# Side-chain choices in a minibinder against methylated-DNA--protein-cysteine methyltransferase

The binder covers a patch of methylated-DNA--protein-cysteine methyltransferase formed by an exposed loop near the N-terminus, a helix near the C-terminus and the end of a neighbouring helix. Nonpolar side chains lie among aspartates and arginines on this surface. All the structures and binding effects described here come from computer prediction, and none has been measured.

Target sequence: MKHPDSLVCSRIDSPLGPMLLATSAVGLAGAWFVRGQRDTPDTAAWALAPDHPVLRQAAAQLADYFSGRRNAFGLALDLSHGTAFQQAVWQALLAIPFGQTTSYGTLATRIGRPKAVRALGAAVGRNPIGIIVPCHRVIGADGSLTGYAGGLDRKTALLRIEGVL

Starting binder, 73 residues: MMEEIDRIIAEIMEYARREGNPERYEFFRNMREFLRRKGGRYLPVFLRVARYFYPEYRRRLRRYLRRHGLRYR

A model of the two together, with the target as the first chain:
Amino acid sequence: MKHPDSLVCSRIDSPLGPMLLATSAVGLAGAWFVRGQRDTPDTAAWALAPDHPVLRQAAAQLADYFSGRRNAFGLALDLSHGTAFQQAVWQALLAIPFGQTTSYGTLATRIGRPKAVRALGAAVGRNPIGIIVPCHRVIGADGSLTGYAGGLDRKTALLRIEGVL
Amino acid sequence: MMEEIDRIIAEIMEYARREGNPERYEFFRNMREFLRRKGGRYLPVFLRVARYFYPEYRRRLRRYLRRHGLRYR
Repeated sequence: MKHPDSLVCSRIDSPLGPMLLATSAVGLAGAWFVRGQRDTPDTAAWALAPDHPVLRQAAAQLADYFSGRRNAFGLALDLSHGTAFQQAVWQALLAIPFGQTTSYGTLATRIGRPKAVRALGAAVGRNPIGIIVPCHRVIGADGSLTGYAGGLDRKTALLRIEGVL
Repeated sequence: MMEEIDRIIAEIMEYARREGNPERYEFFRNMREFLRRKGGRYLPVFLRVARYFYPEYRRRLRRYLRRHGLRYR
């Protein structure tokens, strides 16, 4: 299945490195670190639209987050490119508040799939909208950070920003 | 951005280079460049992050915060 041709993107700076934001007509569809992140999409066909209202809104809210002025995001999101299972996982991530964490097992139980912890971990790692869909808030039951598509230094930094570490 | 914070980041980057940790080096290089452009409103984020990775800089970082009225409580 191919990405919709309607995706447009912008590049923004962050304290953790440059990011690419992408939106569809429905809402924000992606946020990735440009370097040092696994499983980023091929963006060659996406048009740059730095003035797009959704991309500007997302950029402003991320700037507020990184400066300590915002704990929650108010953005229309487009998660529709995921499988039904992926979408259920990503929706459950959105319920984890700023400054809190959960385990992979607890999250699996919340979506009614307590025996699917490995598949859930894979879905968490394929989160298309970094930070805003807060996959960094999922950690091992023993408190270990386990993994992060953007690298463990970035996961550590996000959790420090949020007062968890 | 104050010269002392920039020097602390440069020292951290050199530690990462000596450890053979290019990902950590690049992580702090990105933060250094961002702070140079965007400055003070993002400084508390850096200070929280740097203290976690390199607590030996804690006294220098806290002194900088006090001098500039920047407290994260």

The binder's helix 2 runs from target D153 to the loop around target P15, while its helix 3 lies against target F66 and the stretch from T156 to L165. Every substitution is in the binder, and each design is built on and compared with the best design so far, initially the starting sequence.

## 1. F27I and R41I

In helix 2, F27 packs against target L16, D153, R154 and A157. In helix 3, R41 forms a salt bridge with target D64 and touches S67, near the like-charged R69. With isoleucine at both positions, the design is expected to be a weaker binder.

I27 keeps only target D153 and R154, and I41 has no salt bridge. Either loss could be responsible, and new hydrogen bonds from binder E23 to the target backbone apparently cannot compensate.

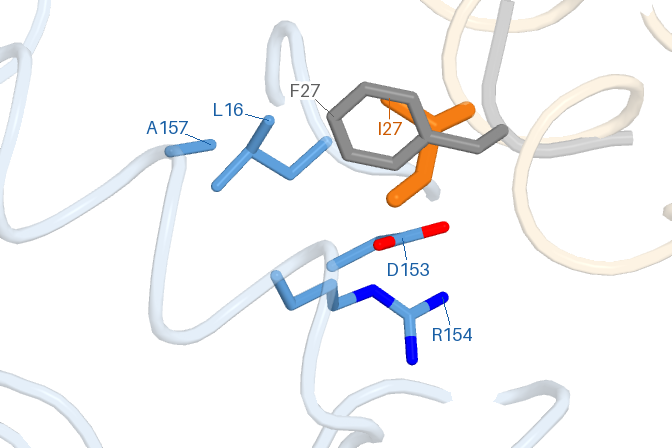
F27I beside target L16, D153, R154 and A157, with the old side chain gray, the new one orange and target residues blue. Here and below, any dashes link polar atoms that lie close in one sampled model; the text goes by what most predictions agree on, which may be fewer bonds.

## 2. E23R and R41E

E23 in helix 2 only grazes target D153, while R41 pairs with target D64. Reversing both charges leaves predicted binding about the same.

R23 remains marginal, and E41 pairs with target R69 instead. With both charges nearby on the target, one salt bridge may simply replace another.

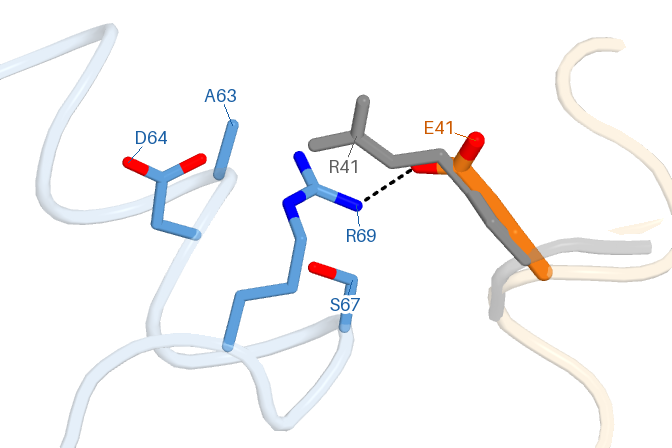
R41E with target A63, D64, S67 and R69.

## 3. F27V and M31V

F27 bridges the target's loop and C-terminal helix, and M31, a turn along, brushes target P15 and L16. The double valine design is expected to be a much weaker binder.

V31 gains a backbone hydrogen bond with target P15, but V27 hardly reaches its neighbours. Lost ring packing is a likely cause, though valine's poor helix propensity could hurt at both positions.

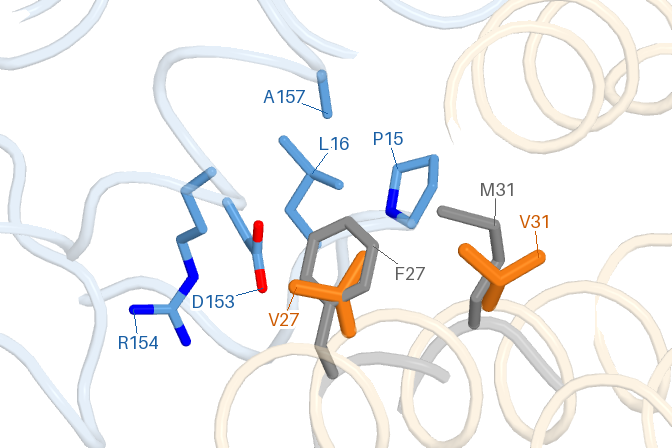
F27V and M31V with target P15, L16, D153, R154 and A157.

## 4. F34N and Y52V

F34 in helix 2 lies on target D13, S14 and P15, and Y52 in helix 3 lies on target T156, R160 and L165. A far weaker binder is expected from this pair.

The prediction finds no reliable placement for the binder, so there are no new contacts to interpret. Removing two widely separated rings plausibly costs too much packing, but their shares cannot be separated.

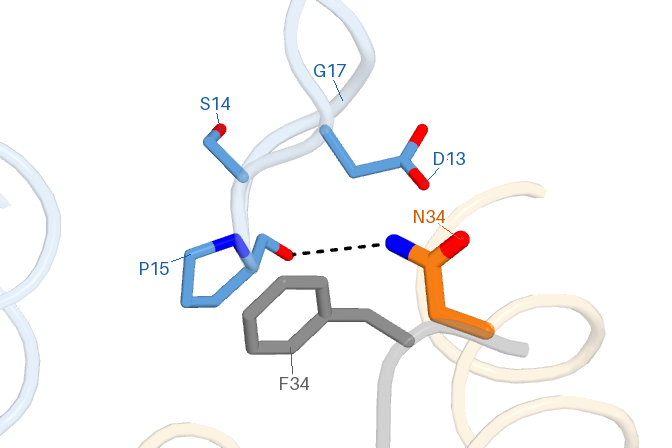
F34N with target D13, S14, P15 and G17.

## 5. F27W

Here the phenylalanine against target L16, D153, R154 and A157 becomes a larger aromatic. This alone is expected to make a much weaker binder.

W27 misses target R154, binder R24 stops packing on target D153, and binder N30 leaves target G17. The indole may be too bulky to let helix 2 settle.

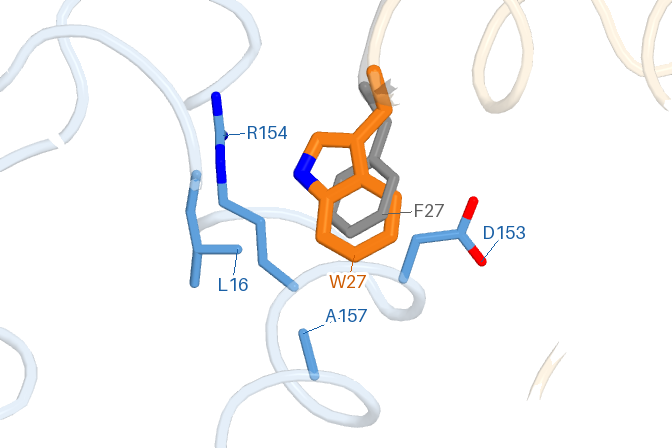
F27W with target L16, D153, R154 and A157.

## 6. H68Y

H68 sits in helix 4 and has no consistent contact with the target. Tyrosine here is expected to give a stronger binder, and this becomes the best design so far.

Y68 makes no steady contact either, and binder R41 loses its salt bridge with target D64. The contacts do not explain the gain, although an effect on the binder's own fold is conceivable.

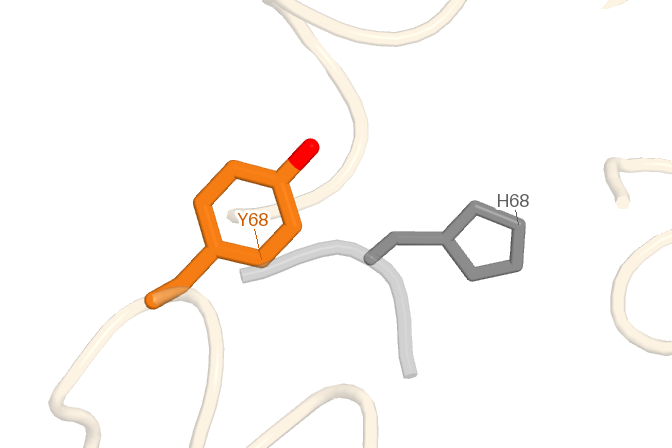
H68Y, with the old binder overlaid on the new pose and no target residue near enough to draw.

## 7. K38H and R48K

K38, at the end of helix 2, has no lasting target contact. R48 in helix 3 packs on target R160 and hydrogen-bonds to it through its own backbone. The new design is expected to be a stronger binder, so both substitutions are carried forward with H68Y.

H38 packs against target D13 and hydrogen-bonds to it, while K48 preserves the interactions with target R160. An imidazole suits a carboxylate partner, making H38 an attractive explanation, but neither substitution is tried alone.

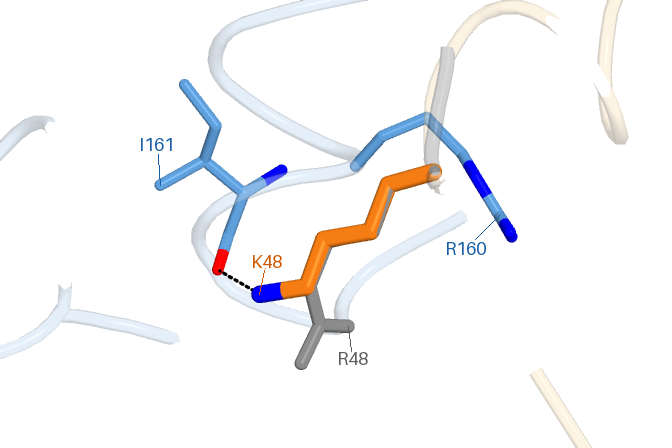
R48K with target R160 and I161.

## 8. R29Y

R29 in helix 2 sits near another positive charge, target R35. Replacing it with tyrosine has no clear effect on predicted binding, and R29 stays.

Y29 finds no regular partner. Any repulsion it relieves is probably minor.

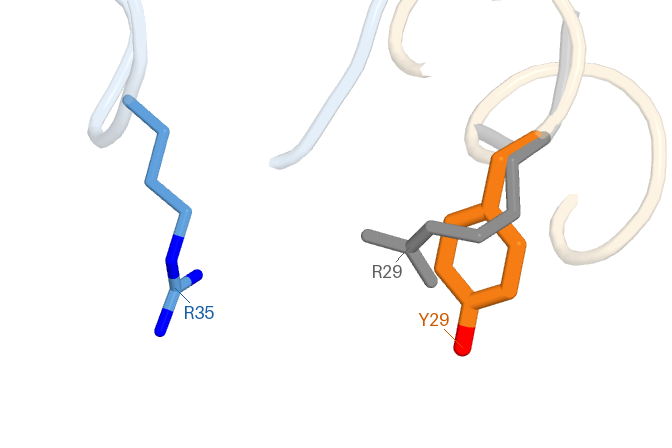
R29Y with target R35.

## 9. M31F and K48R

M31 lightly touches target P15 and L16, and K48 holds target R160. Together, the substitutions are expected to yield a weaker binder.

F31 packs on both loop residues and R48 still bonds to target R160. However, binder H38 loses its packing on target D13, and binder V45 shifts from target P15 to S67. The ring may crowd its neighbours, or the return to arginine may carry the cost.

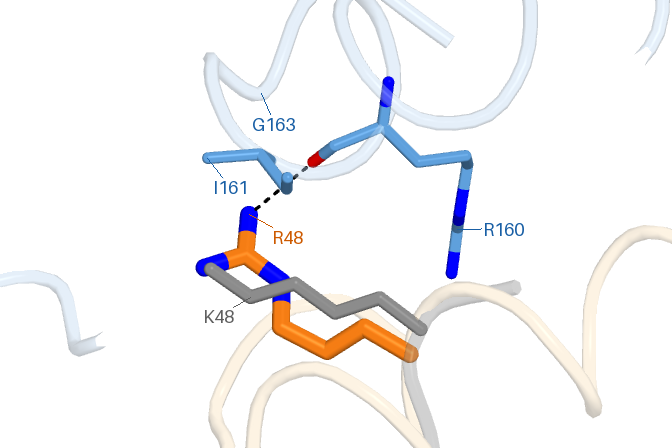
K48R with target R160, I161 and G163.

## 10. V45A and K48R

V45 in helix 3 packs between target P15 and I161, a turn away from K48 on target R160. This combination is expected to be a far weaker binder.

A45 reaches only target I161, whereas R48 keeps the lysine's contacts. A gap beside the proline is the visible defect, though it need not account for the whole drop.

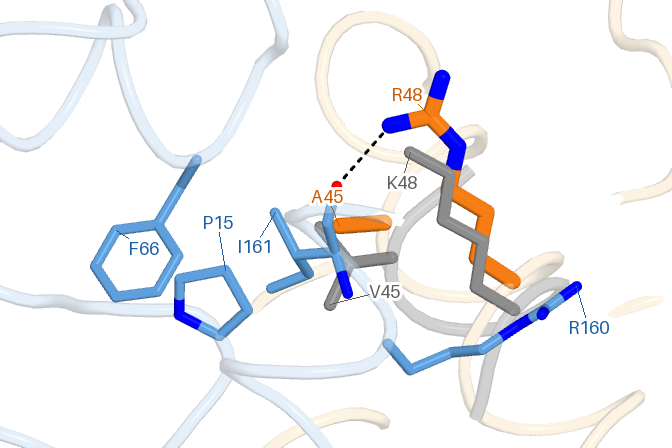
K48R and V45A with target P15, F66, R160 and I161.

## 11. I9A and V45A

I9 in helix 1 stays clear of the target, while V45 touches target P15 and I161. With both trimmed to alanine, a weaker binder is expected.

A9 gains no contact, and A45 again loses target P15. Two setbacks sharing V45A suggest that the valine fills useful nonpolar space, although I9A might also loosen the binder's fold.

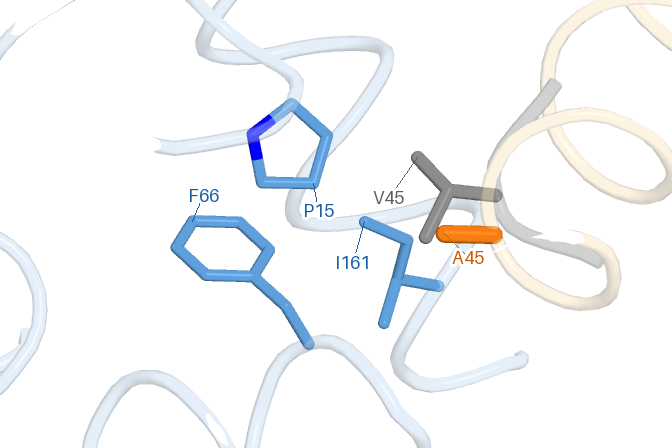
V45A with target P15, F66 and I161.

## 12. Y52F and F53S

Y52 covers target T156, R160 and L165, and its helix 3 neighbour F53 covers target D153 and T156. The substituted design is expected to be a weaker binder.

F52 retains only target L165. S53 hydrogen-bonds to target R160, but binder K48 loses its own bond to that residue. A small polar group seems a poor trade for the ring's packing.

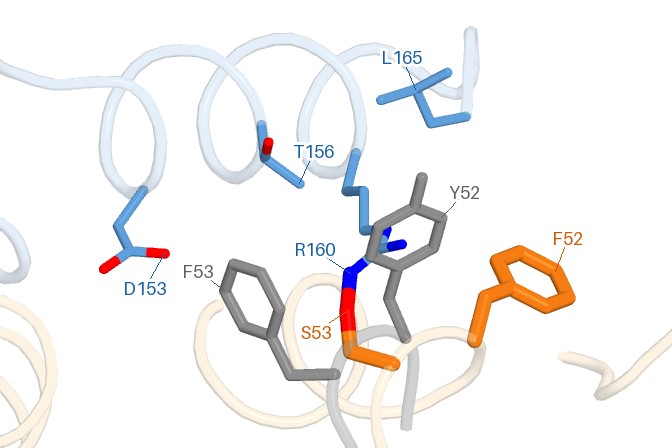
Y52F and F53S with target D153, T156, R160 and L165.

## 13. F53K

This puts a positive charge in place of the ring lying on target D153 and T156. The result is expected to be a weaker binder.

K53 scarcely meets the aspartate and forms no salt bridge. Binder Y52 also loses target T156, and K48 its hydrogen bond to target R160. As with serine, the disruption spreads, suggesting that F53 helps seat this end of the helix.

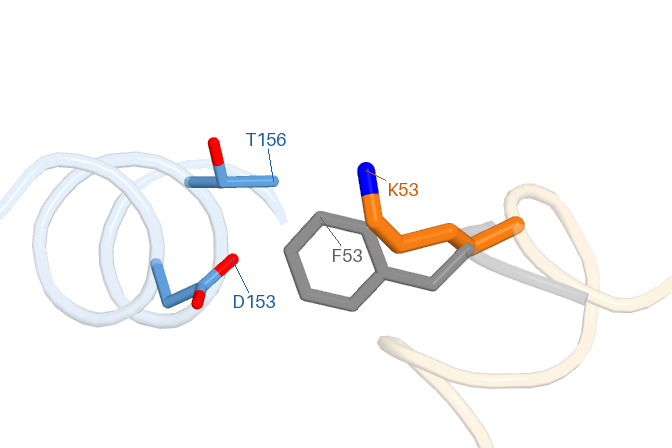
F53K with target D153 and T156.

## 14. R29Q and R41N

R29 and R41 now each face a like charge, target R35 and R69 respectively. Neutralizing both leaves expected binding essentially unchanged, so the arginines remain.

Q29 has no steady contact, N41 skims target S67, and binder E26 picks up a salt bridge with target R35. These peripheral charges appear to matter little, perhaps because water screens them.

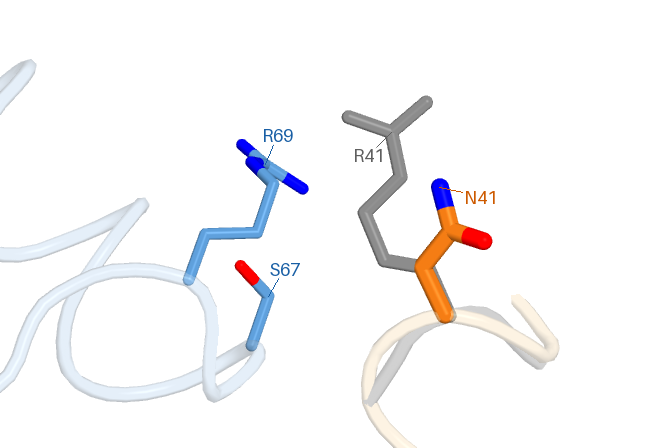
R41N with target S67 and R69.

## 15. F34L

F34 rests on target D13, S14 and P15. Leucine is also hydrophobic, and with it the design is expected to be a weaker binder.

L34 touches the same residues, and binder N30 gains hydrogen bonds to the loop's backbone. Yet binder H38 loses both its interactions with target D13. The flat ring may fit the loop in a way that also positions the histidine.

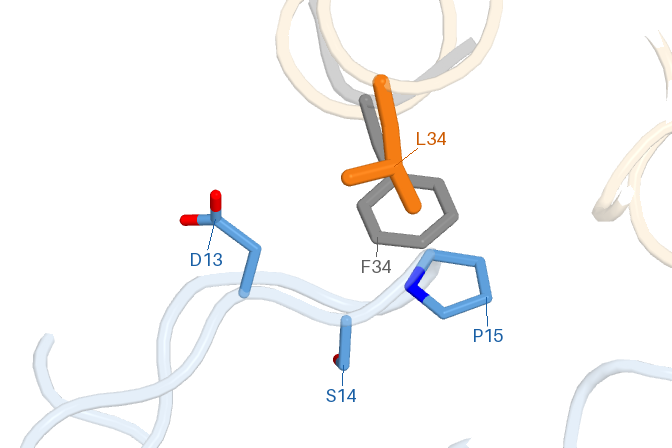
F34L with target D13, S14 and P15.

## 16. E23D

In the best design so far, E23 hydrogen-bonds to the backbone of target L152, close to the negative D153. Shortening it makes little difference to predicted binding, and E23 is kept.

D23 loses the bond and only brushes target D153. The bond may be worth little, or reduced repulsion may offset its loss.

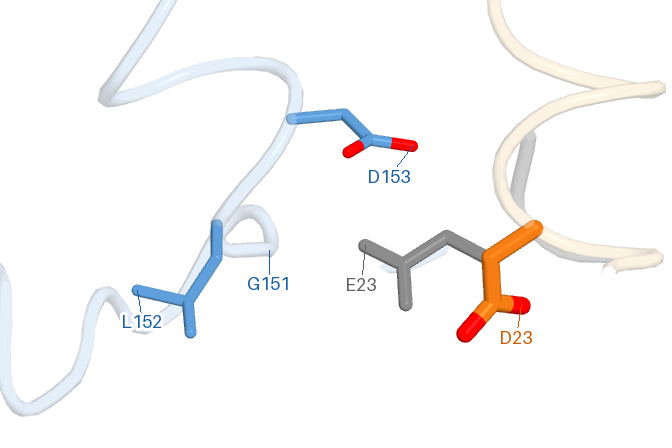
E23D with target G151, L152 and D153.

## 17. Y52F and R73S

Y52 packs on target T156, R160 and L165, while the terminal R73 hydrogen-bonds to the backbone of target G163. This design is expected to be neither a stronger nor a weaker binder, and it is not adopted.

F52 keeps all that packing, and S73 merely grazes target R160. Both the hydroxyl and the terminal bond look dispensable, which points to F53S as the likelier problem in design 12.

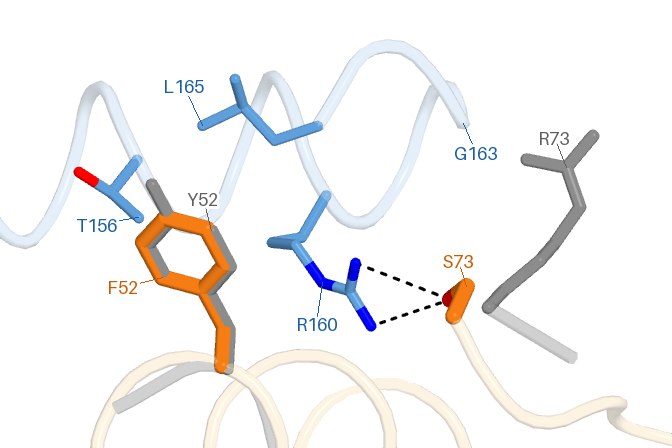
Y52F and R73S with target T156, R160, G163 and L165.

## 18. F27K and R41D

F27 sits against target L16, D153, R154 and A157, and R41 is near target R69. With these substitutions, a much weaker binder is expected.

K27 loses the nonpolar target L16 and A157 and brings a positive charge beside R154. D41 hardly touches target S67 or R69. Since position 41 accepts glutamate and asparagine in other designs, F27K is the main suspect.

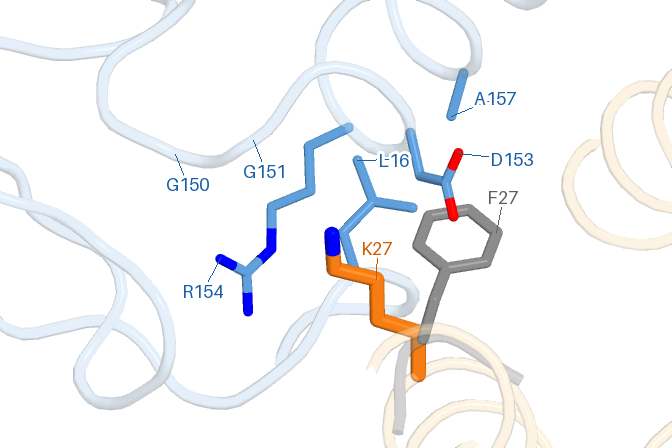
F27K with target L16, G150, G151, D153, R154 and A157.

## 19. R24A

R24 in helix 2 both packs against target D153 and forms a salt bridge with it. Alanine here is expected to make a far weaker binder.

A24 has almost no contact with the aspartate. This single substitution shows that the arginine matters to the prediction, probably through both its charge and its reach.

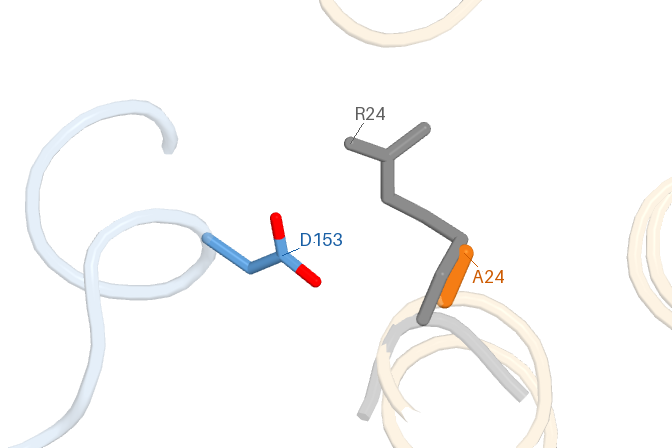
R24A with target D153.

## What the predictions favor

The overall best is design 7, carrying K38H, R48K and H68Y. It has a confidently modelled interface and is expected to be a much stronger binder than the starting design.

Final binder: MMEEIDRIIAEIMEYARREGNPERYEFFRNMREFLRRHGGRYLPVFLKVARYFYPEYRRRLRRYLRRYGLRYR

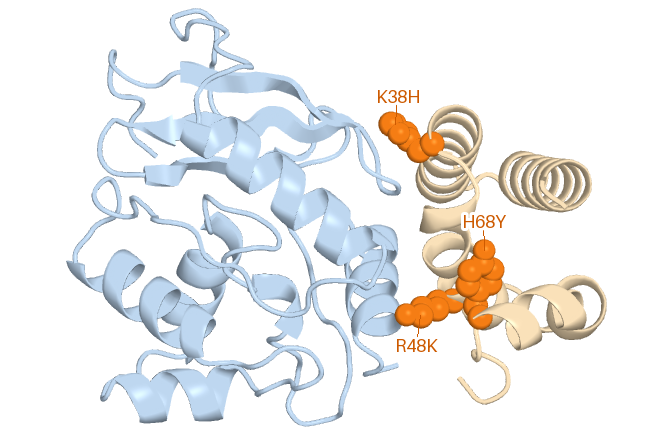
The final complex, with the target pale blue, the binder pale orange and side chains that differ from the start as orange spheres.

The predictions favor arginine at binder position 24, paired with target D153, and phenylalanine at 27, spanning target L16 and A157. They also favor phenylalanine at 34 on the target's P15 loop and at 53 over target D153 and T156. Evidence from paired substitutions supports valine at 45, between target P15 and I161, and an aromatic ring at 52, with or without a hydroxyl.

H38 against target D13 and K48 against target R160 are favored as a pair, and Y68 helps for reasons the interface does not reveal. Binder positions 23, 29, 41 and 73 look more permissive, and adjusting their charges brings no predicted gain.

The changes to avoid are shrinking the central packing residues, enlarging F27 to tryptophan, putting lysine in place of F27 or F53, and removing the arginine that holds target D153.